User: This site asks a binder to cover greasy side chains and exposed prolines while accommodating the charges around them. The target is a peptidase A2 domain-containing protein from the Microgenomates group.

Target sequence: MKPIQLASPIKVWYKPLPRFPRISWPIIDIRLSHGNRSLPQPVLALVDSGASFSILHVEVAKFLGFDLKKLGKPQPIGISVSGSYRTWILPEPITVNIYGFSFEFNFSVIDNPGLIWPCILGEDSIFQAAKLDFQRFKGYFEIRFRQDRN

Starting minibinder: ETLYDEALRLAALYYLMDERGKKSSFEEFRKEYRKAALEAGVPPEEIDRALDELKKGFKDKVRKVADEIERKSQ

Computed backbone of the complex, before any changes:
């Protein structure tokens, strides 16, 4: 087995959103695709260590070709930063490009009609693929992607 | 669910991230959406029909859907 290797650090500033200008968020631009469908533009993903499961917005999942009526029964209600909502695991992983690095991550959708995030990257995705160093009082965090698999 | 409905809801999601409307401009959205849909194998006629319909009252339609999402987030 190869030893764990980390890419050079990527510094990412916490950023306010136009509709939420008083809060700076740990957000990154990502590109999403599944099969031969790619989102037309990058979307903002929230990096959230409090999310046990990564979440994709239902409209993003639909565009990427998932038929939400065929997802079956929801998972048991879990606790998340968005409260208690039912979740459905998407049956196939999604290709996520982050700063030129490409990953296959699994996502769930939730029944939250007020979700504003196109994507939430949680403990089962970005935190498995990278070392994250949150320096909130300095206004930035750093990402070092693992390279020990390719 | 129609290609029109999918496009409208996706545009509303982009609008939520940029309340000044820069990313919800119809012509910017049309260009990028058309490119992505063509690459996904959607017939051009179907894409253009949906986008031509979406153009009619685009900002008001997108604002209405985005406001509904935001209202439910509170």
């Amino acid at each position: 087995m190869k030893p764990i290797q980390l890419a050079s650090p990527i510094k990412v500033w916490y950023k306010p959103l136009p509709r939420f200008p008083r809060i700076s968020w740990p957000i990154i631009d990502i590109r999403l695709s599944h099969g031969n469908r790619s989102l037309p533009q990058p979307v903002l993903a929230l990096v959230d260590s409090g999310a046990s499961f990564s979440i994709l917005h239902v409209e993003v999942a639909k565009f990427l070709g998932f038929d939400l009526k065929k997802l079956g029964k929801p998972q048991p209600i879990g606790i998340s930063v968005s409260g208690s909502y039912r979740t459905w695991i998407l049956p196939e992983p999604i290709t996520v490009n982050i700063y030129g690095f490409s990953f296959e991550f699994n996502f769930s959708v939730i029944d939250n009609p007020g979700l504003i995030w196109p994507c939430i990257l949680g403990e089962d995705s970005i935190f498995q693929a990278a070392k994250l160093d949150f320096q909130r009082f300095k206004g930035y965090f750093e990402i070092r992607f693992r390279q020990d698999r390719n | 669910e129609t290609l029109y409905d999918e496009a409208l809801r996706l545009a509303a999601l982009y609008y939520l991230m940029d309340e000044r409307g820069k990313k919800s401009s119809f012509e910017e959205f049309r260009k990028e959406y058309r490119k992505a849909a063509l690459e996904a194998g959607v017939p051009p006629e179907e894409i253009d029909r949906a986008l031509d319909e979406l153009k009619k009252g685009f900002k008001d339609k997108v604002r209405k859907v985005a406001d509904e999402i935001e209202r439910k987030s509170q």

Advisor: Every structure here is modelled, and every binding verdict is a prediction from those models, not a measurement. Target residues are labelled as such; all others are the binder's. Each candidate is compared with the template, the best design so far.

User: Does Tyr15→Thr + Leu16→Glu + Glu28→Ser + Ile69→Val enhance binding?

Advisor: No, predicted binding falls, and no reliable complex emerges. In the template, Leu16 lies against target Arg19 and Ile69 against target Gly114, while Tyr15 and Glu28 only graze the target. Lost nonpolar cover may matter, but no swap is isolated.

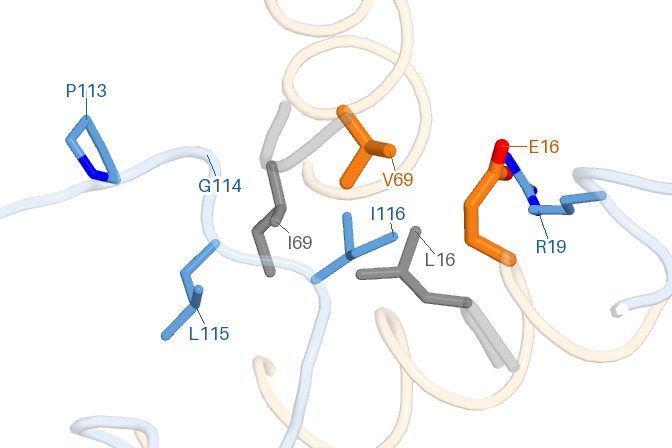
Ile69→Val and Leu16→Glu, overlaid on the earlier pose near target Gly114 and Arg19, with old side chains gray, new ones orange and target residues blue. Only one of the repeated predictions is pictured each time, with dashes for its possible hydrogen bonds; only those that persist from model to model count as bonds in the text.

User: Does Leu13→Asn + Met17→Lys + Glu19→Asp + Lys72→Leu make the association less stable?

Advisor: Yes, it is predicted to be less stable, with no dependable pose. On helix 1, Leu13 meets target His57 and Pro118, and Met17 meets target Leu44 and Ile116. An amide and a charge probably suit this largely greasy patch poorly.

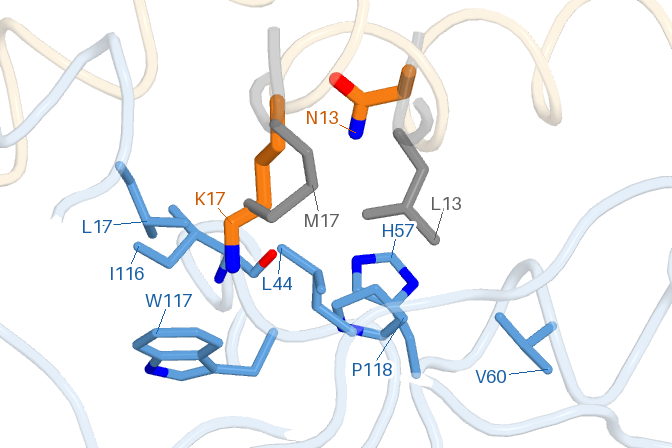
Met17→Lys and Leu13→Asn, overlaid on the earlier pose near target Leu44, His57 and Pro118.

User: What does Glu32→Leu + Ala37→Gly do to affinity?

Advisor: It leaves predicted affinity about the same. On helix 3, leucine rests against target Pro40 and Gln41 just as glutamate does, suggesting the charge is dispensable. Neither residue at 37 makes steady contact.

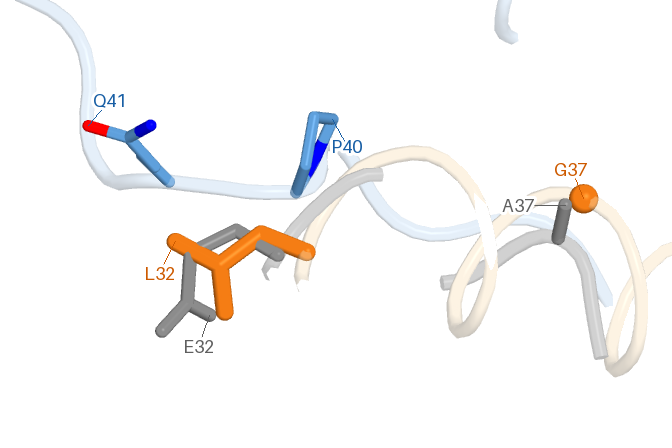
Glu32→Leu and Ala37→Gly, with target Pro40 and Gln41.

User: With Ala40→Val + Ile69→Val, would the complex be more or less stable?

Advisor: About equally stable in the model. Val40 still touches target Arg37 but loses alanine's backbone hydrogen bond to target Asn36. Val69 still reaches target Gly114, so the smaller side chain seems sufficient.

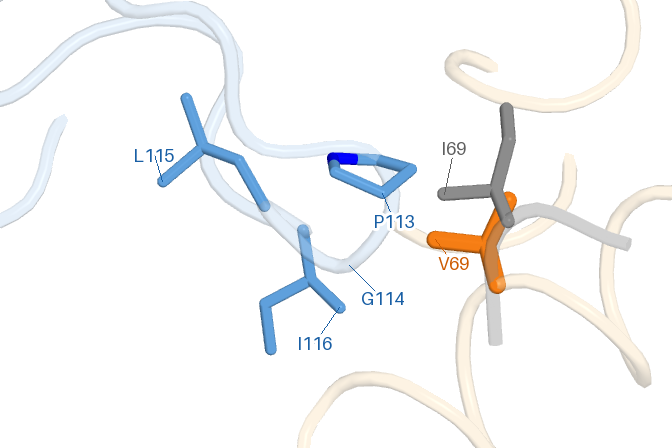
Ile69→Val near target Pro113 and Gly114.

User: Does Arg20→Gln + Ala36→Asp weaken the interaction?

Advisor: Yes, it is expected to weaken, and the binder's placement becomes uncertain. Arg20 has no steady partner in the template, whereas Ala36 sits against target Pro40. A carboxylate there would plausibly shed water with nothing to pair with.

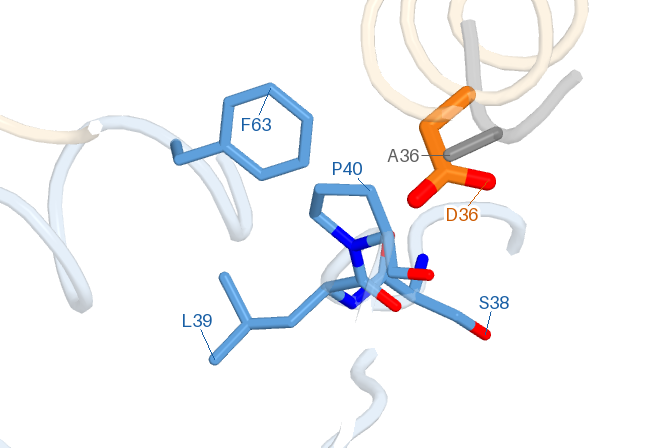
Ala36→Asp near target Pro40 and Phe63.

User: Does Arg9→Phe + Glu28→His + Glu32→Met + Lys72→His improve binding?

Advisor: No, computed binding drops, without a trustworthy pose. Arg9 forms a salt bridge with target Glu59 that phenylalanine cannot make. That is a likely cost, though the other swaps also alter side chains near target Gln41 and Pro113.

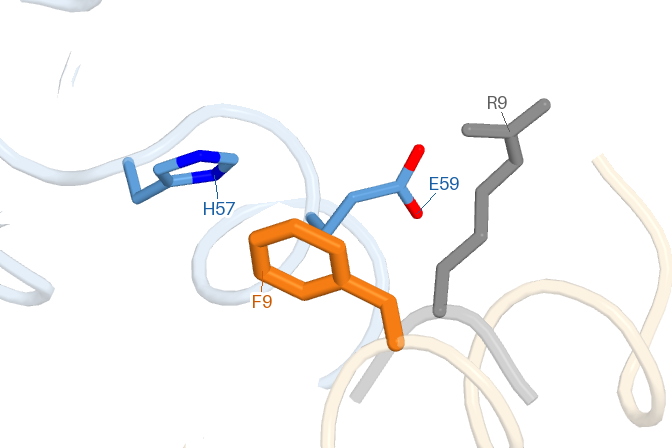
Arg9→Phe near target His57 and Glu59.

User: Does Leu13→Met + Met17→Val + Asp18→Tyr + Glu19→Asp destabilize the association?

Advisor: Yes, predicted stability declines, and no convincing arrangement appears. Positions 13 and 17 stay nonpolar, so greasiness alone seems insufficient. Their shapes may matter, or the changes at 18 and 19, beside target Pro18, may be responsible.

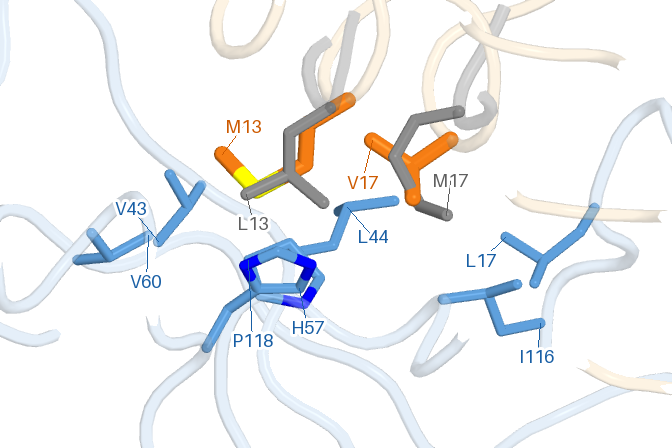
Met17→Val and Leu13→Met near target Leu44, His57 and Pro118.

User: How does Arg9→Gly + Leu10→Tyr affect affinity?

Advisor: It reduces predicted affinity, leaving the pose unresolved. Glycine removes the salt bridge to target Glu59 and tends to loosen helices. Tyrosine may also be too bulky where Leu10 fits against target Pro40 and Phe63.

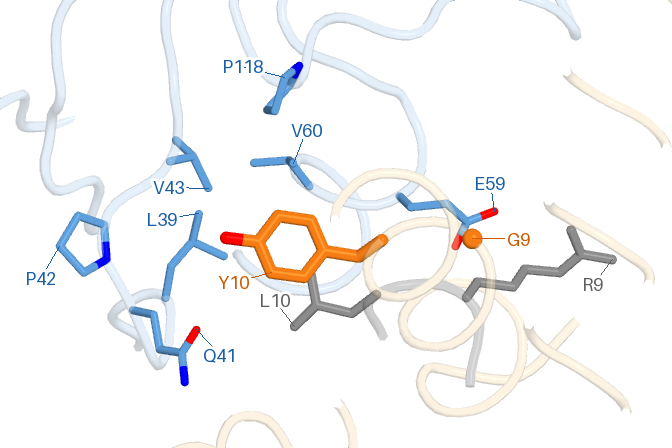
Leu10→Tyr and Arg9→Gly, overlaid on the earlier pose near target Leu39, Glu59 and Val60.

User: If Glu1→Gln + Leu10→Phe + Tyr14→Arg + Glu32→Thr went in, would stability rise or fall?

Advisor: It is predicted to fall, with no credible docking. Tyr14 covers target Pro40, Gln41 and Val43 and hydrogen-bonds to the backbone of target Gln41, a combination arginine may not reproduce. A ring at 10 could again crowd the site.

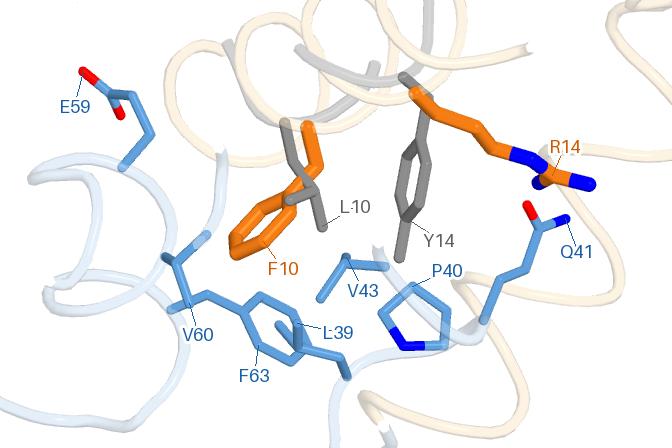
Leu10→Phe and Tyr14→Arg, overlaid on the earlier pose near target Pro40, Gln41 and Phe63.

User: Does Ala36→Phe + Glu70→Leu loosen the interaction?

Advisor: Yes, the modelled interaction weakens, and its geometry is uncertain. Leucine cannot keep the salt bridge from Glu70, on helix 5, to target Arg19. Phenylalanine, like aspartate, may overfill alanine's space beside target Pro40.

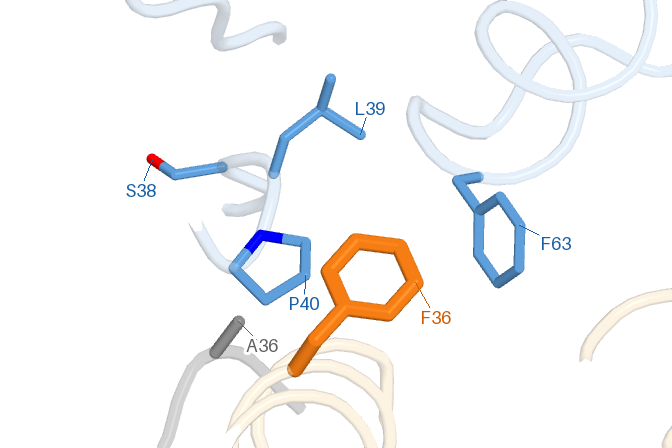
Ala36→Phe near target Leu39 and Pro40.

User: Does Met17→Thr + Tyr33→Trp enhance binding?

Advisor: Yes, predicted binding improves, and this candidate becomes the template. Thr17 keeps methionine's contact with target Leu44 and trades target Ile116 for target Leu17 and Trp117. Tyr33 touches only target Phe63, while the broader tryptophan also reaches target Pro40; aromatic faces often pair well with proline. Glu19 gains a salt bridge to target Lys15 too, so the credit cannot be divided.

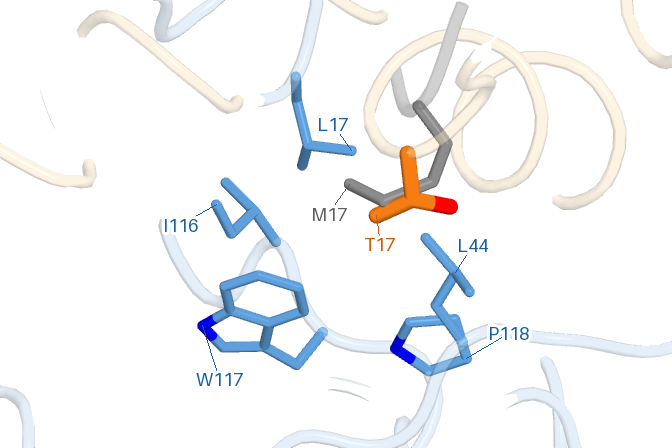
Met17→Thr near target Leu17, Leu44 and Trp117.

User: Does Ala7→Gly + Thr17→Met + Glu32→Leu + Trp33→Tyr make the association less stable?

Advisor: Yes, far less stable by prediction, with no reliable pose. It undoes both adopted swaps, which cover target Trp117 and Pro40. Leu32 is tolerated in an earlier candidate, while Gly7 might further soften helix 1.

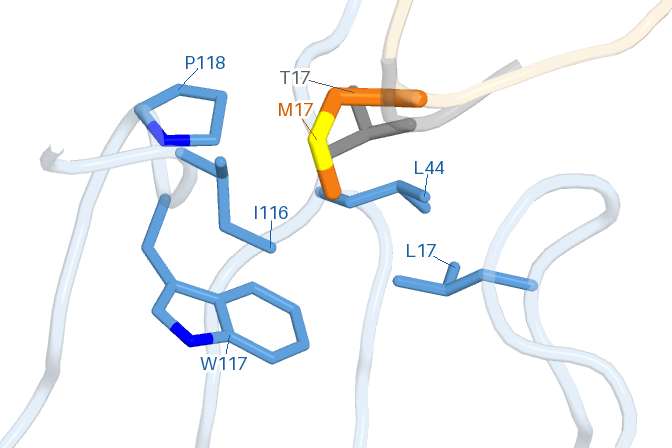
Thr17→Met near target Leu44, Ile116 and Trp117.

User: What does Gly21→Phe + Ala37→Leu do to affinity?

Advisor: It raises predicted affinity greatly, and both swaps enter the template. Neither original residue has a steady target contact. Now Leu37 rests on target Phe63, Phe21 brushes target Gln41, and Leu10 gains target Val60, although Thr17 leaves target Leu44. Added nonpolar burial may help, as may replacing a flexible glycine in helix 2.

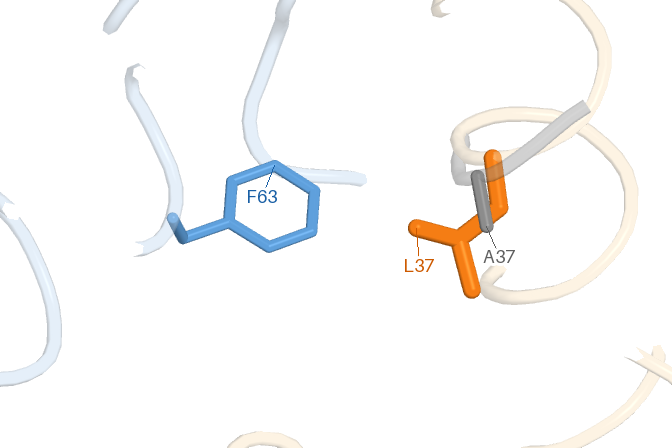
Ala37→Leu beside target Phe63.

User: With Arg9→Tyr + Glu70→Gly, would the complex be more or less stable?

Advisor: Much less stable, the model suggests, and it finds no dependable pose. Arg9 lies against target Glu59, while Glu70 pairs with target Arg19 and touches target Phe20. Removing both complementary charges plausibly explains the drop.

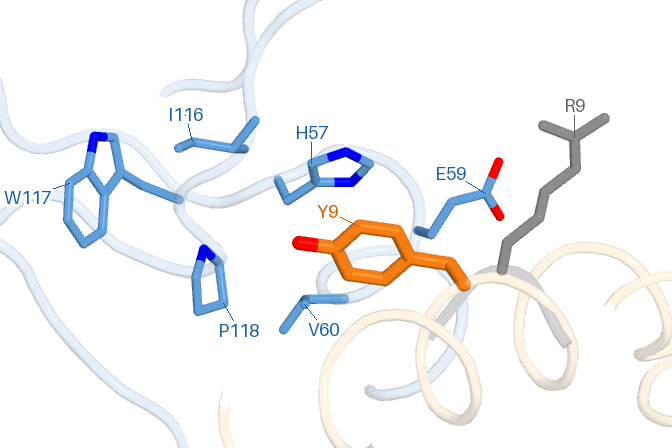
Arg9→Tyr near target His57 and Glu59.

User: Does Leu13→Ile + Glu32→Leu + Trp33→Tyr + Val65→Ile weaken the interaction?

Advisor: No, the predicted interaction is essentially unaffected. Ile13 keeps target His57 and gains target Glu59, but loses target Ile116 and Pro118. Tyr33 gives up target Pro40 as Leu32 picks it up, perhaps compensating. Position 65 stays out of contact, and the template stands.

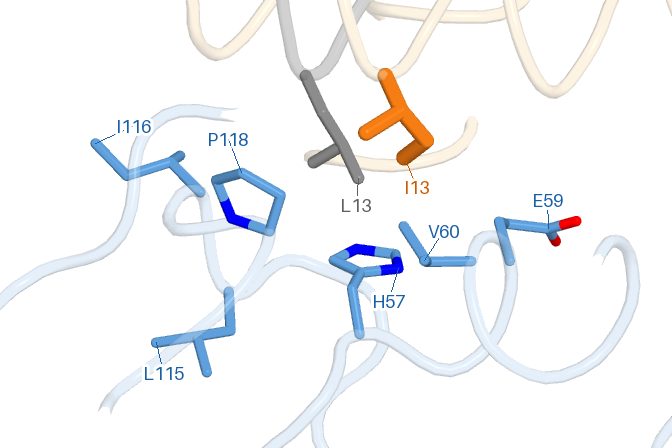
Leu13→Ile near target His57, Glu59 and Pro118.

User: Does Tyr4→Phe + Glu6→Lys + Ser24→Ile + Lys72→Ala strengthen binding?

Advisor: Yes, binding is predicted to strengthen, making this the template. Glu6 only skims target Glu59, whereas Lys6 lies on target Phe63, joined by Leu3 and Ala7. That cover may outweigh lysine's closeness to the like-charged target Arg37. Ile24 grazes target Gln41, Ala72 lets go of target Pro113, and Phe4 makes no steady contact. No single swap can be credited.

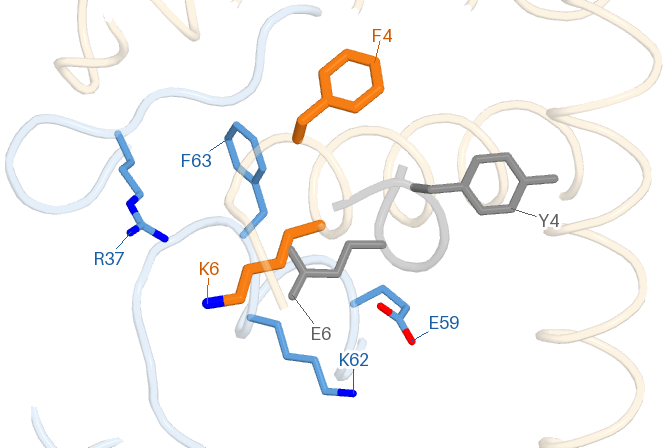
Glu6→Lys and Tyr4→Phe, with target Arg37, Glu59 and Phe63.

User: Does Thr17→Asn + Trp33→Phe destabilize the association?

Advisor: Yes, predicted stability falls sharply, so the template stays. Asn17 keeps threonine's contact with target Pro118 and adds a hydrogen bond to the backbone of target Ile116. Phe33 holds target Pro40 and gains target Phe63, but loses tryptophan's packing and hydrogen bond with target Gln41. Phe21 also leaves that glutamine. These losses may contribute, though the contacts hardly explain so large a drop.

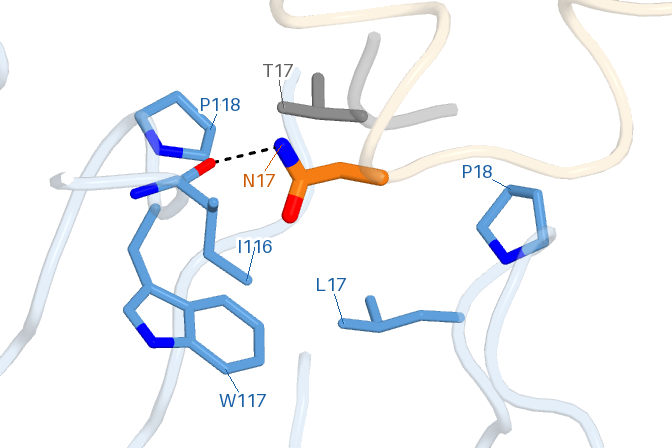
Thr17→Asn near target Ile116 and Pro118.

User: Which design comes out best overall?

Advisor: The one carrying Tyr4→Phe + Glu6→Lys + Met17→Thr + Gly21→Phe + Ser24→Ile + Tyr33→Trp + Ala37→Leu + Lys72→Ala. It is predicted to bind far better than the start, with a confidently modelled interface.

Final sequence: ETLFDKALRLAALYYLTDERFKKISFEEFRKEWRKALLEAGVPPEEIDRALDELKKGFKDKVRKVADEIERASQ

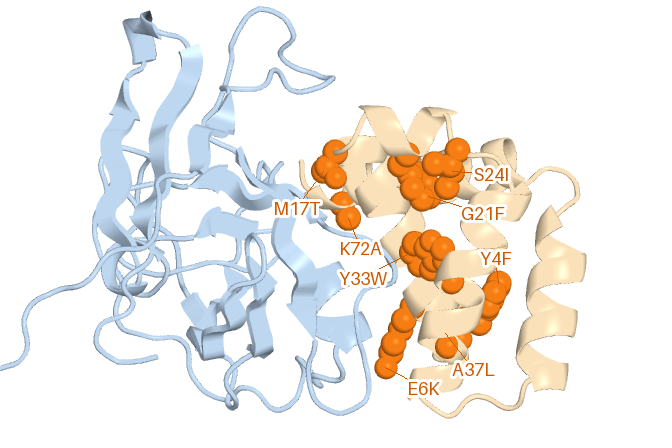
The whole final complex, with the target pale blue, the binder pale orange and side chains differing from the start as orange spheres.

User: What does this target want from a binder?

Advisor: The predictions favor nonpolar cover over target Phe63, finally supplied by Leu3, Ala7, Leu10 and the chain of Lys6. They favor leucine or isoleucine at 13 against target His57, and compact threonine at 17 by target Pro118. Around target Pro40 and Gln41, they favor hydrogen-bonding aromatics, Tyr14 and Trp33, alongside a small Ala36. Phe21 and Leu37 help as a pair, though Leu37 has no steady target contact in the final model.

At the edges, they favor complementary charges: Arg9 for target Glu59 and Glu70 for target Arg19. Positions 32, 40 and 69 tolerate some change.

They argue against losing those charges, placing rings at 10, enlarging 36, or putting lysine or asparagine at 17. Since swaps come in groups, each preference is an inference.